# Side-chain swaps in a nanobody against YhbY

Our target is the ribosome assembly RNA-binding protein YhbY, from Desulfobacterales.

Target sequence: MEKLKGFEKKYLRGLAHGRKPLVLIGQKGVTPALFKAIDAALDTHELIKIKFNDFKEKDQKAAACDDIETQTGAVLVGTIGHMAIFYRPQADPDRRKIIIPGRPAKKNLSNI

Starting nanobody, numbered sequentially along the chain: QVQLQESGGGLVQAGGSLRLSCVASGRTFNVVIMVWFRQAPGKERKFVAAIGIVRINYAESVKGRFTISRDNAKNTVHLQMNSLKPEDTAVYYCHSYLPKVMRSYWGKGTQVTVSS

Structure prediction before any mutation:
């Protein structure tokens, strides 16, 4: 699957607009239990919002988002206020719920 | 660049067992989700099992018979296949997708043949 382009991230942000945040991150930051919750939410929904509570600095939120991407394999598609939006398609193509316009949703064979 | 290599395929009688391995090498940094697919002759490549950090998923057709496991210290994923059936006959492929670099990696496959 090729890198998400800006208009594709915009599409995913639009899909996320009415959704409730499924995961809250508090003063303890991104704990191992929280990574498990994020992984489960992504496996179910593919596109989720995460709310940052009590984060005082922009750098702390950016570091947490990078850690989430690294630990879960999700892609950060944008932030809105205290919310971050993450996308991870299901490993089983037959279970995928979100189709990005212009991408072959079910074809995953590649020699690259 | 990541390279994936499967092993452990072969010929087995129905009801038998095989254990497949997939070793990741090269730049294996950030390989989070590992997936097994299989392809029978003339058919589409089908999902078998996936292992992430926490969650494991199986195709319905293999639940209770196949077990996926992971050894991160060795960058290796295993697929234990028990109670094999002729319909499990396929080339089994190891797959990983790295979203940050938007790349899919596939092994060359290992043949599993289940005779009746």
């Amino acid at each position: 699957m090729e890198k998400l382009k800006g208009f594709e991230k915009k599409y995913l942000r639009g899909l996320a607009h009415g959704r409730k945040p499924l995961v809250l991150i508090g003063q303890k930051g991104v704990t191992p239990a929280l990574f498990k919750a994020i992984d489960a939410a992504l496996d179910t929904h593919e596109l989720i919002k995460i709310k940052f509570n009590d984060f005082k600095e922009k750098d702390q939120k950016a570091a947490a988002c990078d850690d989430i991407e690294t630990q879960t394999g999700a892609v950060l598609v944008g932030t809105i206020g205290h919310m971050a939006i993450f996308y991870r398609p299901q490993a089983d193509p037959d279970r995928r719920k979100i189709i990005i316009p212009g991408r072959p949703a079910k074809k995953n064979l590649s020699n690259i | 660049q990541v390279q994936l290599q499967e092993s452990g395929g072969g010929l087995v009688q129905a009801g038998g067992s095989l254990r497949l391995s997939c070793v990741a090498s090269g730049r294996t940094f950030n390989v989070v989700i590992m997936v097994w697919f299989r392809q029978a002759p003339g058919k589409e490549r089908k999902f078998v099992a996936a292992i992430g950090i926490v969650r494991i998923n199986y195709a319905e057709s293999v639940k209770g018979r196949f077990t996926i496991s992971r050894d991160n210290a060795k960058n290796t994923v295993h697929l234990q296949m028990n109670s094999l059936k002729p319909e499990d006959t396929a080339v089994y492929y190891c797959h990983s997708y790295l979203p940050k670099v938007m790349r899919s990696y596939w092994g060359k496959g290992t043949q599993v043949t289940v005779s009746s």

Every structure and binding effect here is a computed estimate that only experiments could confirm.

## 1. Pro99Phe

We begin in the nanobody's CDR3, replacing proline with a large aromatic residue. Our template, meaning the best design so far, is the starting sequence. It has no reliable pose, so we cannot say what Pro99 touches.

Summary for Pro99Phe: a predicted setback. This candidate cannot be placed reliably either, leaving no contacts to explain the drop. We keep the template.

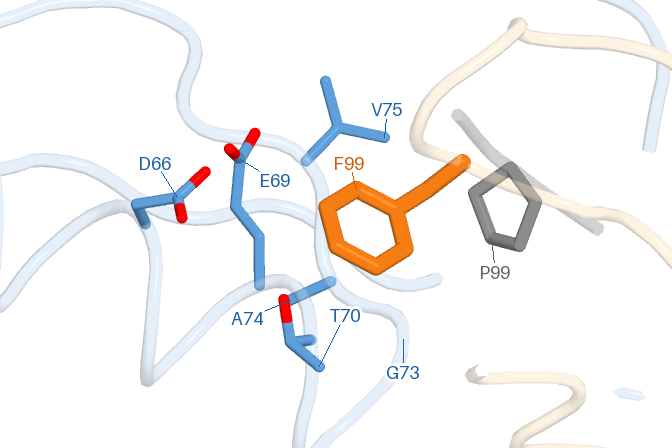
Pro99Phe near target Gly73, Ala74 and Val75, with the old side chain gray, the new one orange and target residues blue. Here and below, any dashes link polar atoms that lie close in one sampled model; the text goes by what most predictions agree on, which may be fewer bonds.

## 2. Tyr97Leu/Ser104Tyr

Here CDR3 gives up one aromatic ring and acquires another. The original residues' partners are again unknown.

Predicted binding strength seems level with the template's. Tyr104 rests against target Met1, while Leu97 finds no consistent partner. That contact apparently adds little, and neither swap is kept.

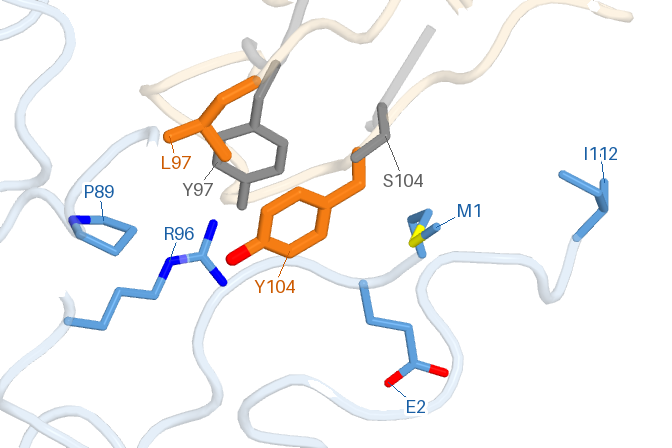
Tyr97Leu/Ser104Tyr with target Met1, Pro89 and Ile112.

## 3. Ile56Glu/Pro99Ala

Now we put an acid in CDR2 and a small side chain in CDR3, still without a dependable view of the original contacts.

Here is the call: computed binding is up. Ala99 settles against target Gly73 and Ala74, and Glu56 makes no lasting contact. A methyl group may suit a close approach to that loop, but the swaps arrive together, so we cannot divide the credit. Both enter the template.

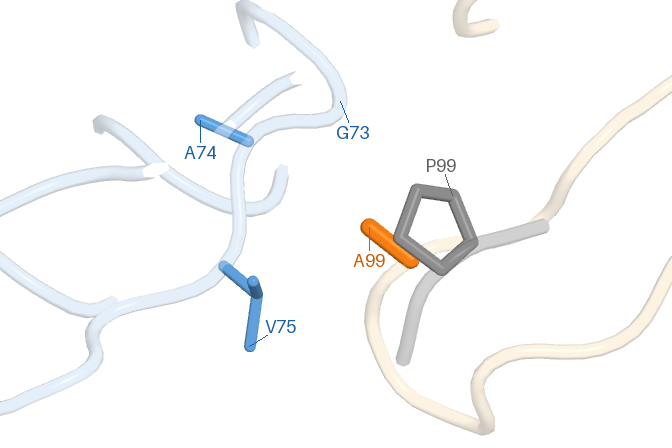
Pro99Ala with target Gly73, Ala74 and Val75.

## 4. Val31Arg

Over in CDR1, Val31 has no regular partner on the target. We try a long, positively charged side chain.

Adding Val31Arg is expected to make binding much weaker. The model no longer finds a convincing pose. Lost contacts don't explain this; perhaps arginine crowds its surroundings or disturbs the loop. Valine stays.

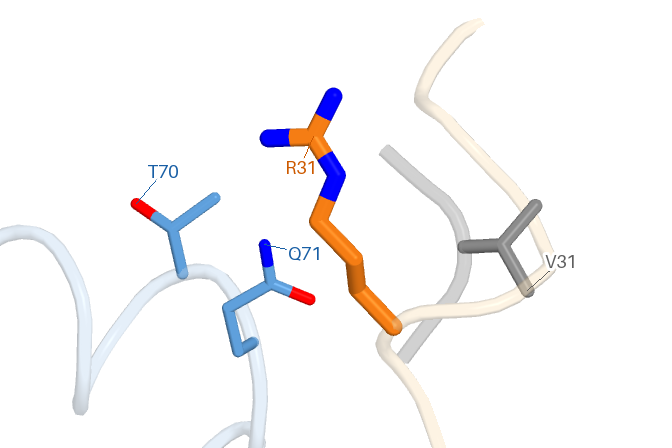
Val31Arg near target Thr70 and Gln71.

## 5. Val32Thr

Next door, Val32 packs against target Thr72 and Gly73. Threonine has nearly the same shape, with a hydroxyl in place of a methyl.

Summary for Val32Thr: a large predicted setback. The pose becomes uncertain. With size hardly changed, polarity is the likely problem, since burying a hydroxyl without a partner costs energy. We retain valine.

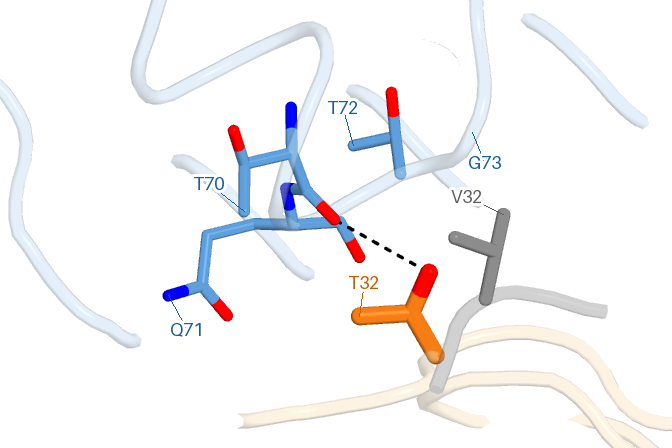
Val32Thr with target Thr70, Gln71, Thr72 and Gly73.

## 6. Tyr97Asp

In CDR3, Tyr97 leans on target Met1. We exchange its ring for a short acid.

Binding strength for this variant seems, by prediction, to match the template's. Asp97 still packs there and adds a hydrogen bond to Met1's backbone, while the binder's Ala99 loses touch with target Ala74. Gain and loss may cancel. The template stands.

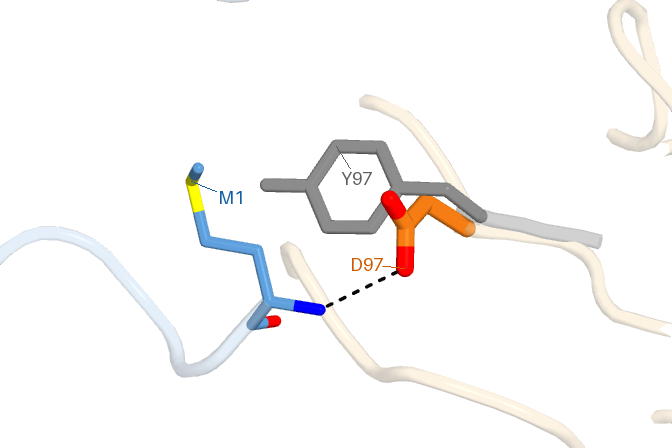
Tyr97Asp beside target Met1.

## 7. Ala99Phe/Ser104Gln

This candidate enlarges two CDR3 residues. Ala99 lies against target Gly73 and Ala74, and Ser104 hydrogen-bonds to the backbone of target Met1.

The call here: modelled binding is sharply down. No trustworthy pose remains. Phenylalanine at 99 also fared poorly in the starting design, so I suspect the ring is too bulky, although Gln104 could contribute. We discard both swaps.

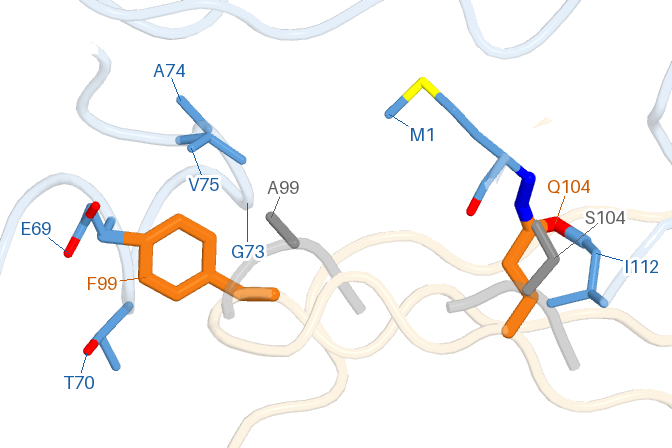
Ala99Phe/Ser104Gln with target Met1, Gly73, Ala74 and Ile112.

## 8. Tyr97Phe/Lys100Asn

Staying in CDR3, we remove a hydroxyl and a positive charge. Tyr97 contacts target Met1, and Lys100 forms a salt bridge with target Asp66.

According to the model, adding this pair should make binding far weaker. The nanobody loses its defined placement. Short, neutral asparagine cannot reproduce the salt bridge, which is a plausible cause, but this candidate cannot separate the two swaps. The template is unchanged.

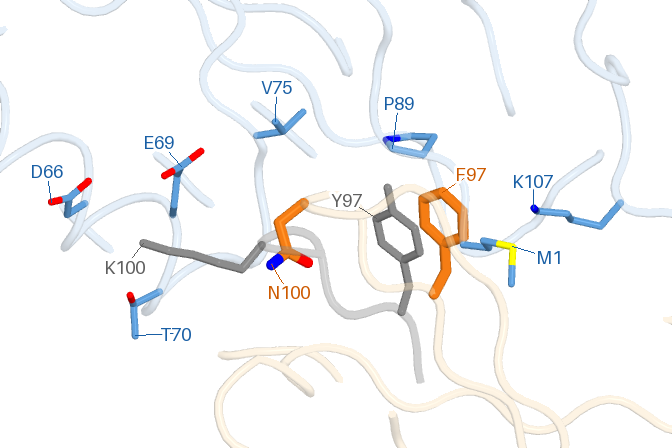
Tyr97Phe/Lys100Asn with target Met1, Asp66, Glu69 and Pro89.

## 9. Ile53Leu/Val54Ser

Turn now to CDR2, where Ile53 touches target Gln71 and Thr72, and Val54 touches target Lys36 and Asp39. We move a branch point in the first and make the second small and polar.

Summary for the pair: a predicted improvement. Leu53 now packs against Phe35 and Asp39 on a target helix. Ser54 keeps the Lys36 contact and hydrogen-bonds to Asp39 through both side chain and backbone. Offering donors to that acid makes chemical sense, though leucine's repacking may matter too. We carry both forward.

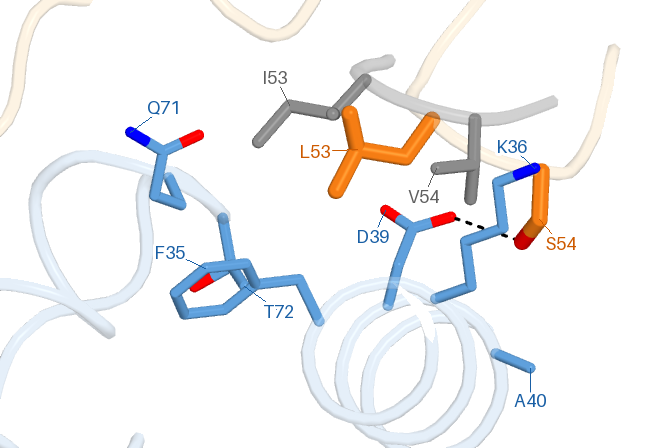
Ile53Leu/Val54Ser with target Phe35, Lys36, Asp39, Gln71 and Thr72.

## 10. Asn30His

Asn30, in CDR1, only grazes target Thr70. Histidine offers a larger polar group.

Computed binding strength seems level with the template's. His30 grazes the same threonine, suggesting that this position lies at the rim of the interface. We leave asparagine in place.

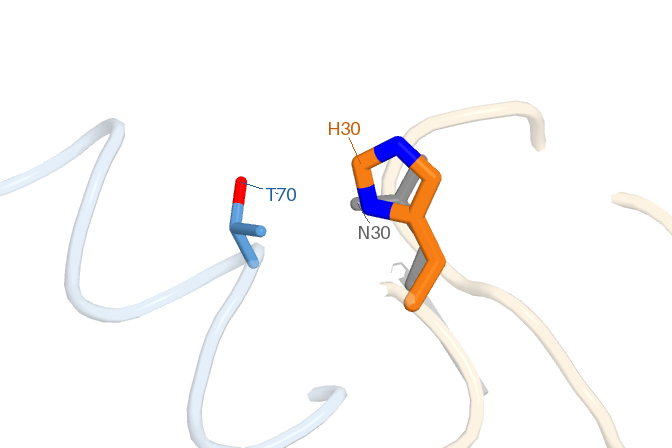
Asn30His beside target Thr70.

## 11. Asn30Thr

At that same position, with its faint contact to target Thr70, we try a branched side chain bearing a hydroxyl.

Here is the call for Asn30Thr: predicted binding is flat. Thr30 brushes target Thr70 and Gln71, and the backbone of the binder's Leu53 gains a hydrogen bond to target Asp39. These additions appear too minor to matter, and the swap is not adopted.

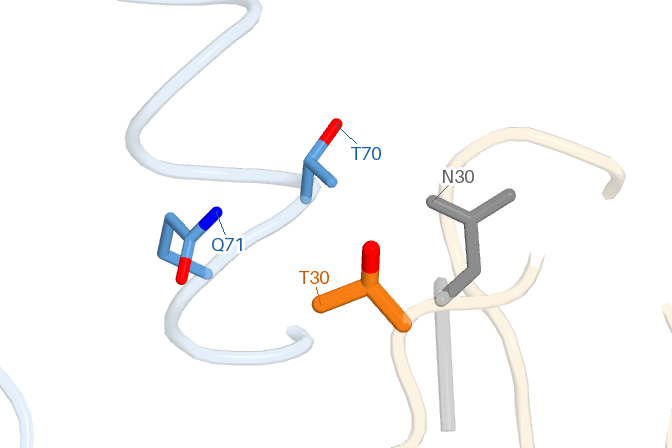
Asn30Thr with target Thr70 and Gln71.

## 12. Leu53Pro

Back in CDR2, Leu53 sits against target Phe35 and Asp39. Proline shortens its reach and restricts the backbone.

Adding Leu53Pro is expected to make binding no different. Pro53 keeps only the Asp39 contact, and the binder's Asn57 loses its hydrogen bond to target Asp43. Meanwhile, binder Val32 picks up target Gly73, and framework Phe37 reaches target Pro93. This looks like an even trade, so leucine remains.

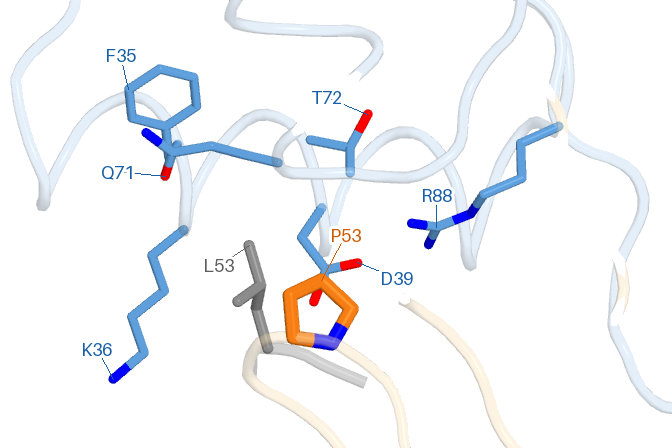
Leu53Pro with target Phe35, Lys36 and Asp39.

## 13. Gly52Ser

One step earlier in CDR2, Gly52 makes no sustained contact with the target. Serine gives it a small side chain with a hydroxyl.

Summary for Gly52Ser: a large predicted improvement. Ser52 hydrogen-bonds to target Asp39. Its neighbors engage further too: Leu53 packs against target Lys36, and Ser54 bonds to that lysine's backbone.

Notice that this swap comes alone, so we can credit it. The hydroxyl probably supplies another partner for the aspartate, and replacing flexible glycine may steady the loop against the helix. This is our new template.

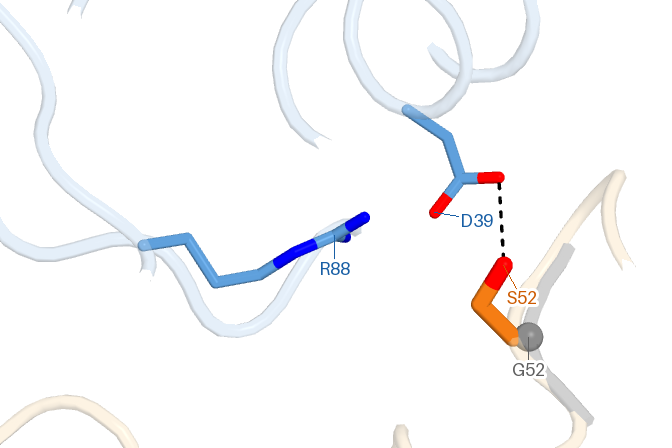
Gly52Ser with target Asp39 and Arg88.

## 14. Phe29Leu

Phe29, in CDR1, makes only glancing contact with target Thr70. Leucine keeps the position hydrophobic but removes the ring.

Modelled binding strength seems on a par with the template's. Leu29 has no persistent target contact, so the original touch was probably worth little. We stay with phenylalanine.

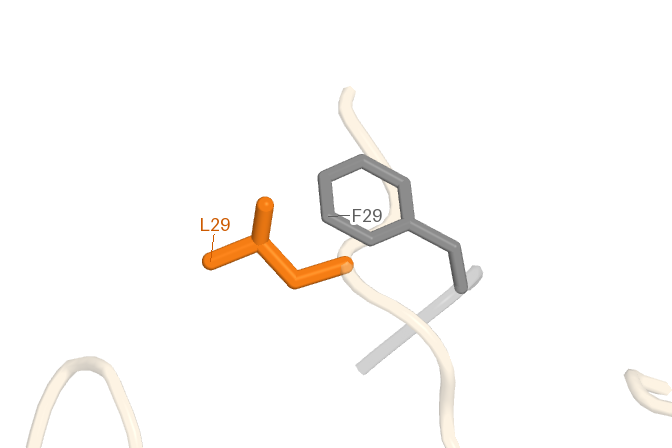
Phe29Leu, with no target residue close enough to be drawn.

## 15. Asn30Gly/Ser104His

We remove a side chain in CDR1 and enlarge one in CDR3. In the current template, Asn30 has no stable partner, and Ser104 hydrogen-bonds to the backbone of target Met1.

The call for this pair: computed binding is flat. His104 preserves that bond and adds packing against Met1, while Gly30 skims target Thr70. Elsewhere, binder Phe29 packs on Thr70, and Ser54 loses its packing against target Lys36. These small shifts may offset one another. Neither swap is retained.

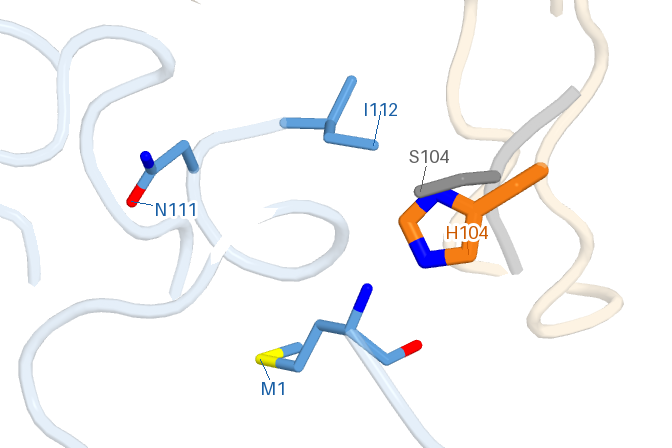
Ser104His with target Met1, Asn111 and Ile112.

## 16. Tyr97Phe

Tyr97, in CDR3, still rests on target Met1. This time we remove its hydroxyl with no accompanying swap.

Adding Tyr97Phe should, by prediction, make binding tighter. Phe97 packs against target Pro89 and Ile112, nonpolar partners that plausibly suit a plain aromatic ring. Binder Val32 trades target Gln71 for Gly73, Phe37 gains target Pro93, and Ser54 adds packing on target Asp39. Ala99 gives up its packing on Gly73, and Lys100 its salt bridge to target Asp66.

With so much shifting, the gain may reflect a better overall fit. It also points toward Lys100Asn as the trouble in candidate 8, although the template was different then. We keep Phe97.

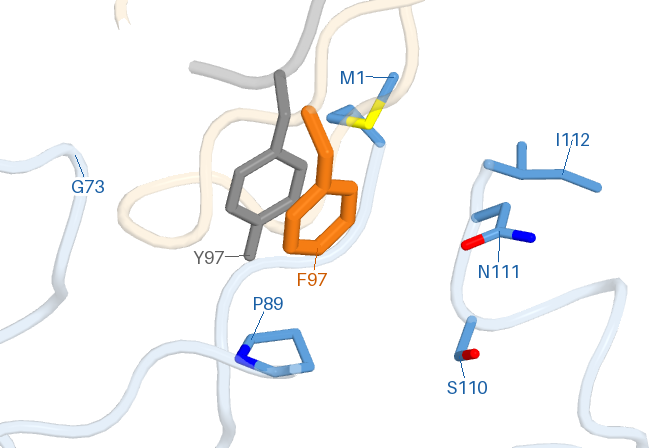
Tyr97Phe with target Met1, Pro89 and Ile112.

## 17. Val101Phe

Farther along CDR3, Val101 lies against target Lys3. We try a larger hydrophobic side chain.

Summary for Val101Phe: a neutral change in predicted binding. Phe101 meets the same lysine and finds no new partner, so the extra surface presumably goes unused. Valine stays.

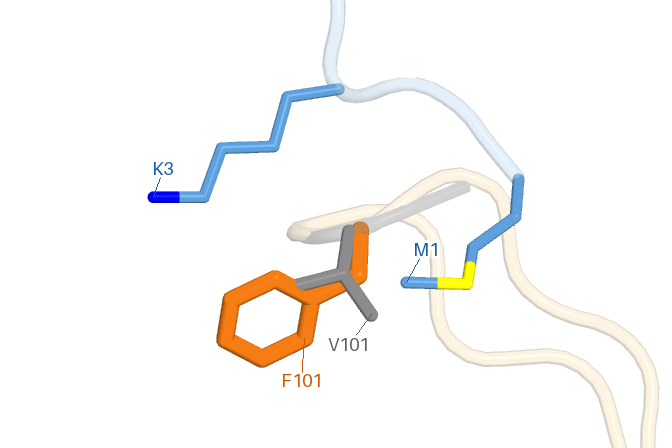
Val101Phe with target Met1 and Lys3.

## 18. Leu98Ile

Leu98, also in CDR3, just brushes target Gly73. Isoleucine moves the branch closer to the backbone.

Expected binding strength seems level with the template's. Ile98 has no consistent contact. Binder Val32 regains target Gln71, but Arg55 loses its hydrogen bond to target Thr44, and Ala99 and Lys100 lose packing on target Ala74 and Glu69, respectively. The contacts don't explain why those losses cost so little. We keep leucine.

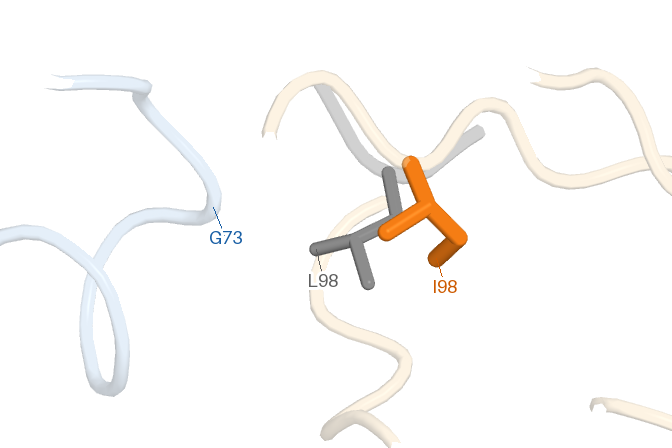
Leu98Ile near target Gly73.

## 19. Arg55Glu

In CDR2, Arg55 packs against target Ala40 and Asp43, forms a salt bridge with that aspartate, and hydrogen-bonds to target Thr44. Glutamate reverses its charge.

Here is the call for Arg55Glu: predicted binding is far down. The model cannot settle on a pose. The likely reason is that we have removed the salt bridge and placed an acid beside target Asp43 and Asp39, turning attraction into repulsion. Arginine stays.

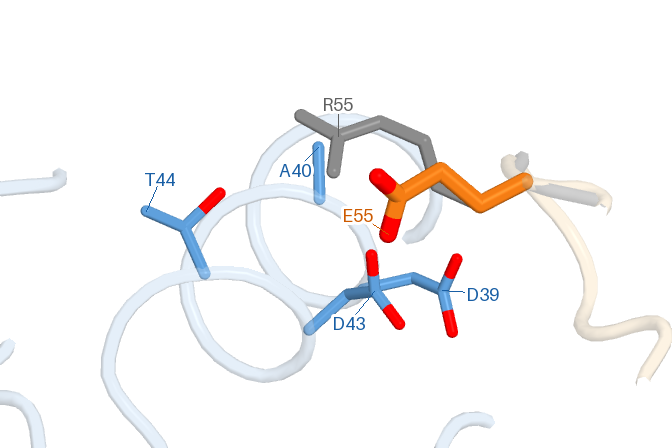
Arg55Glu laid onto the template's pose, with target Asp39, Ala40, Asp43 and Thr44.

## What this target wants from a binder

The best design overall is candidate 16, carrying Gly52Ser/Ile53Leu/Val54Ser/Ile56Glu/Tyr97Phe/Pro99Ala. It has a confidently modelled interface and is predicted to bind far better than the starting nanobody.

Final sequence: QVQLQESGGGLVQAGGSLRLSCVASGRTFNVVIMVWFRQAPGKERKFVAAISLSRENYAESVKGRFTISRDNAKNTVHLQMNSLKPEDTAVYYCHSFLAKVMRSYWGKGTQVTVSS

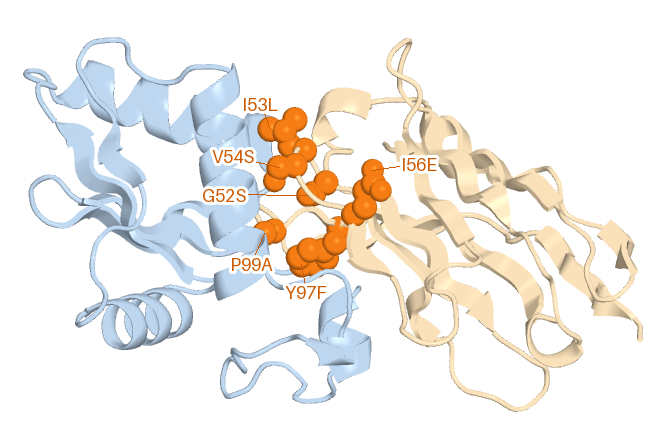
The whole final complex, with the target pale blue, the binder pale orange and side chains that differ from the start as orange spheres.

Above all, the predictions favor a CDR2 that complements the target helix bearing Asp39 and Asp43. That means small hydroxyl side chains at 52 and 54 for Asp39, and positively charged Arg55 for Asp43. Binder Asn57 adds hydrogen bonds to target Asp43 and Arg95, while position 53 provides nonpolar packing and tolerates proline as well as leucine.

Elsewhere, they favor nonpolar Val32 against target Thr72 and Gly73, and Phe97 against target Pro89 and Ile112. Position 99 seems best kept small, with alanine packing on target Ala74 and Val75 and bonding backbone to backbone with Gly73. Lys100, now paired with target Glu69, probably benefits from its charge. Framework Val35, Phe37 and Phe47 cover the target's Ala91 to Pro93 stretch, though no swap tests them.

The predictions argue against arginine at 31, a hydroxyl at 32, an acid at 55 and a large ring at 99. The swaps tried at 29, 30, 98 and 101 offer little either way. What the models reward is a donor or charge placed opposite a suitable partner, with close nonpolar packing around it.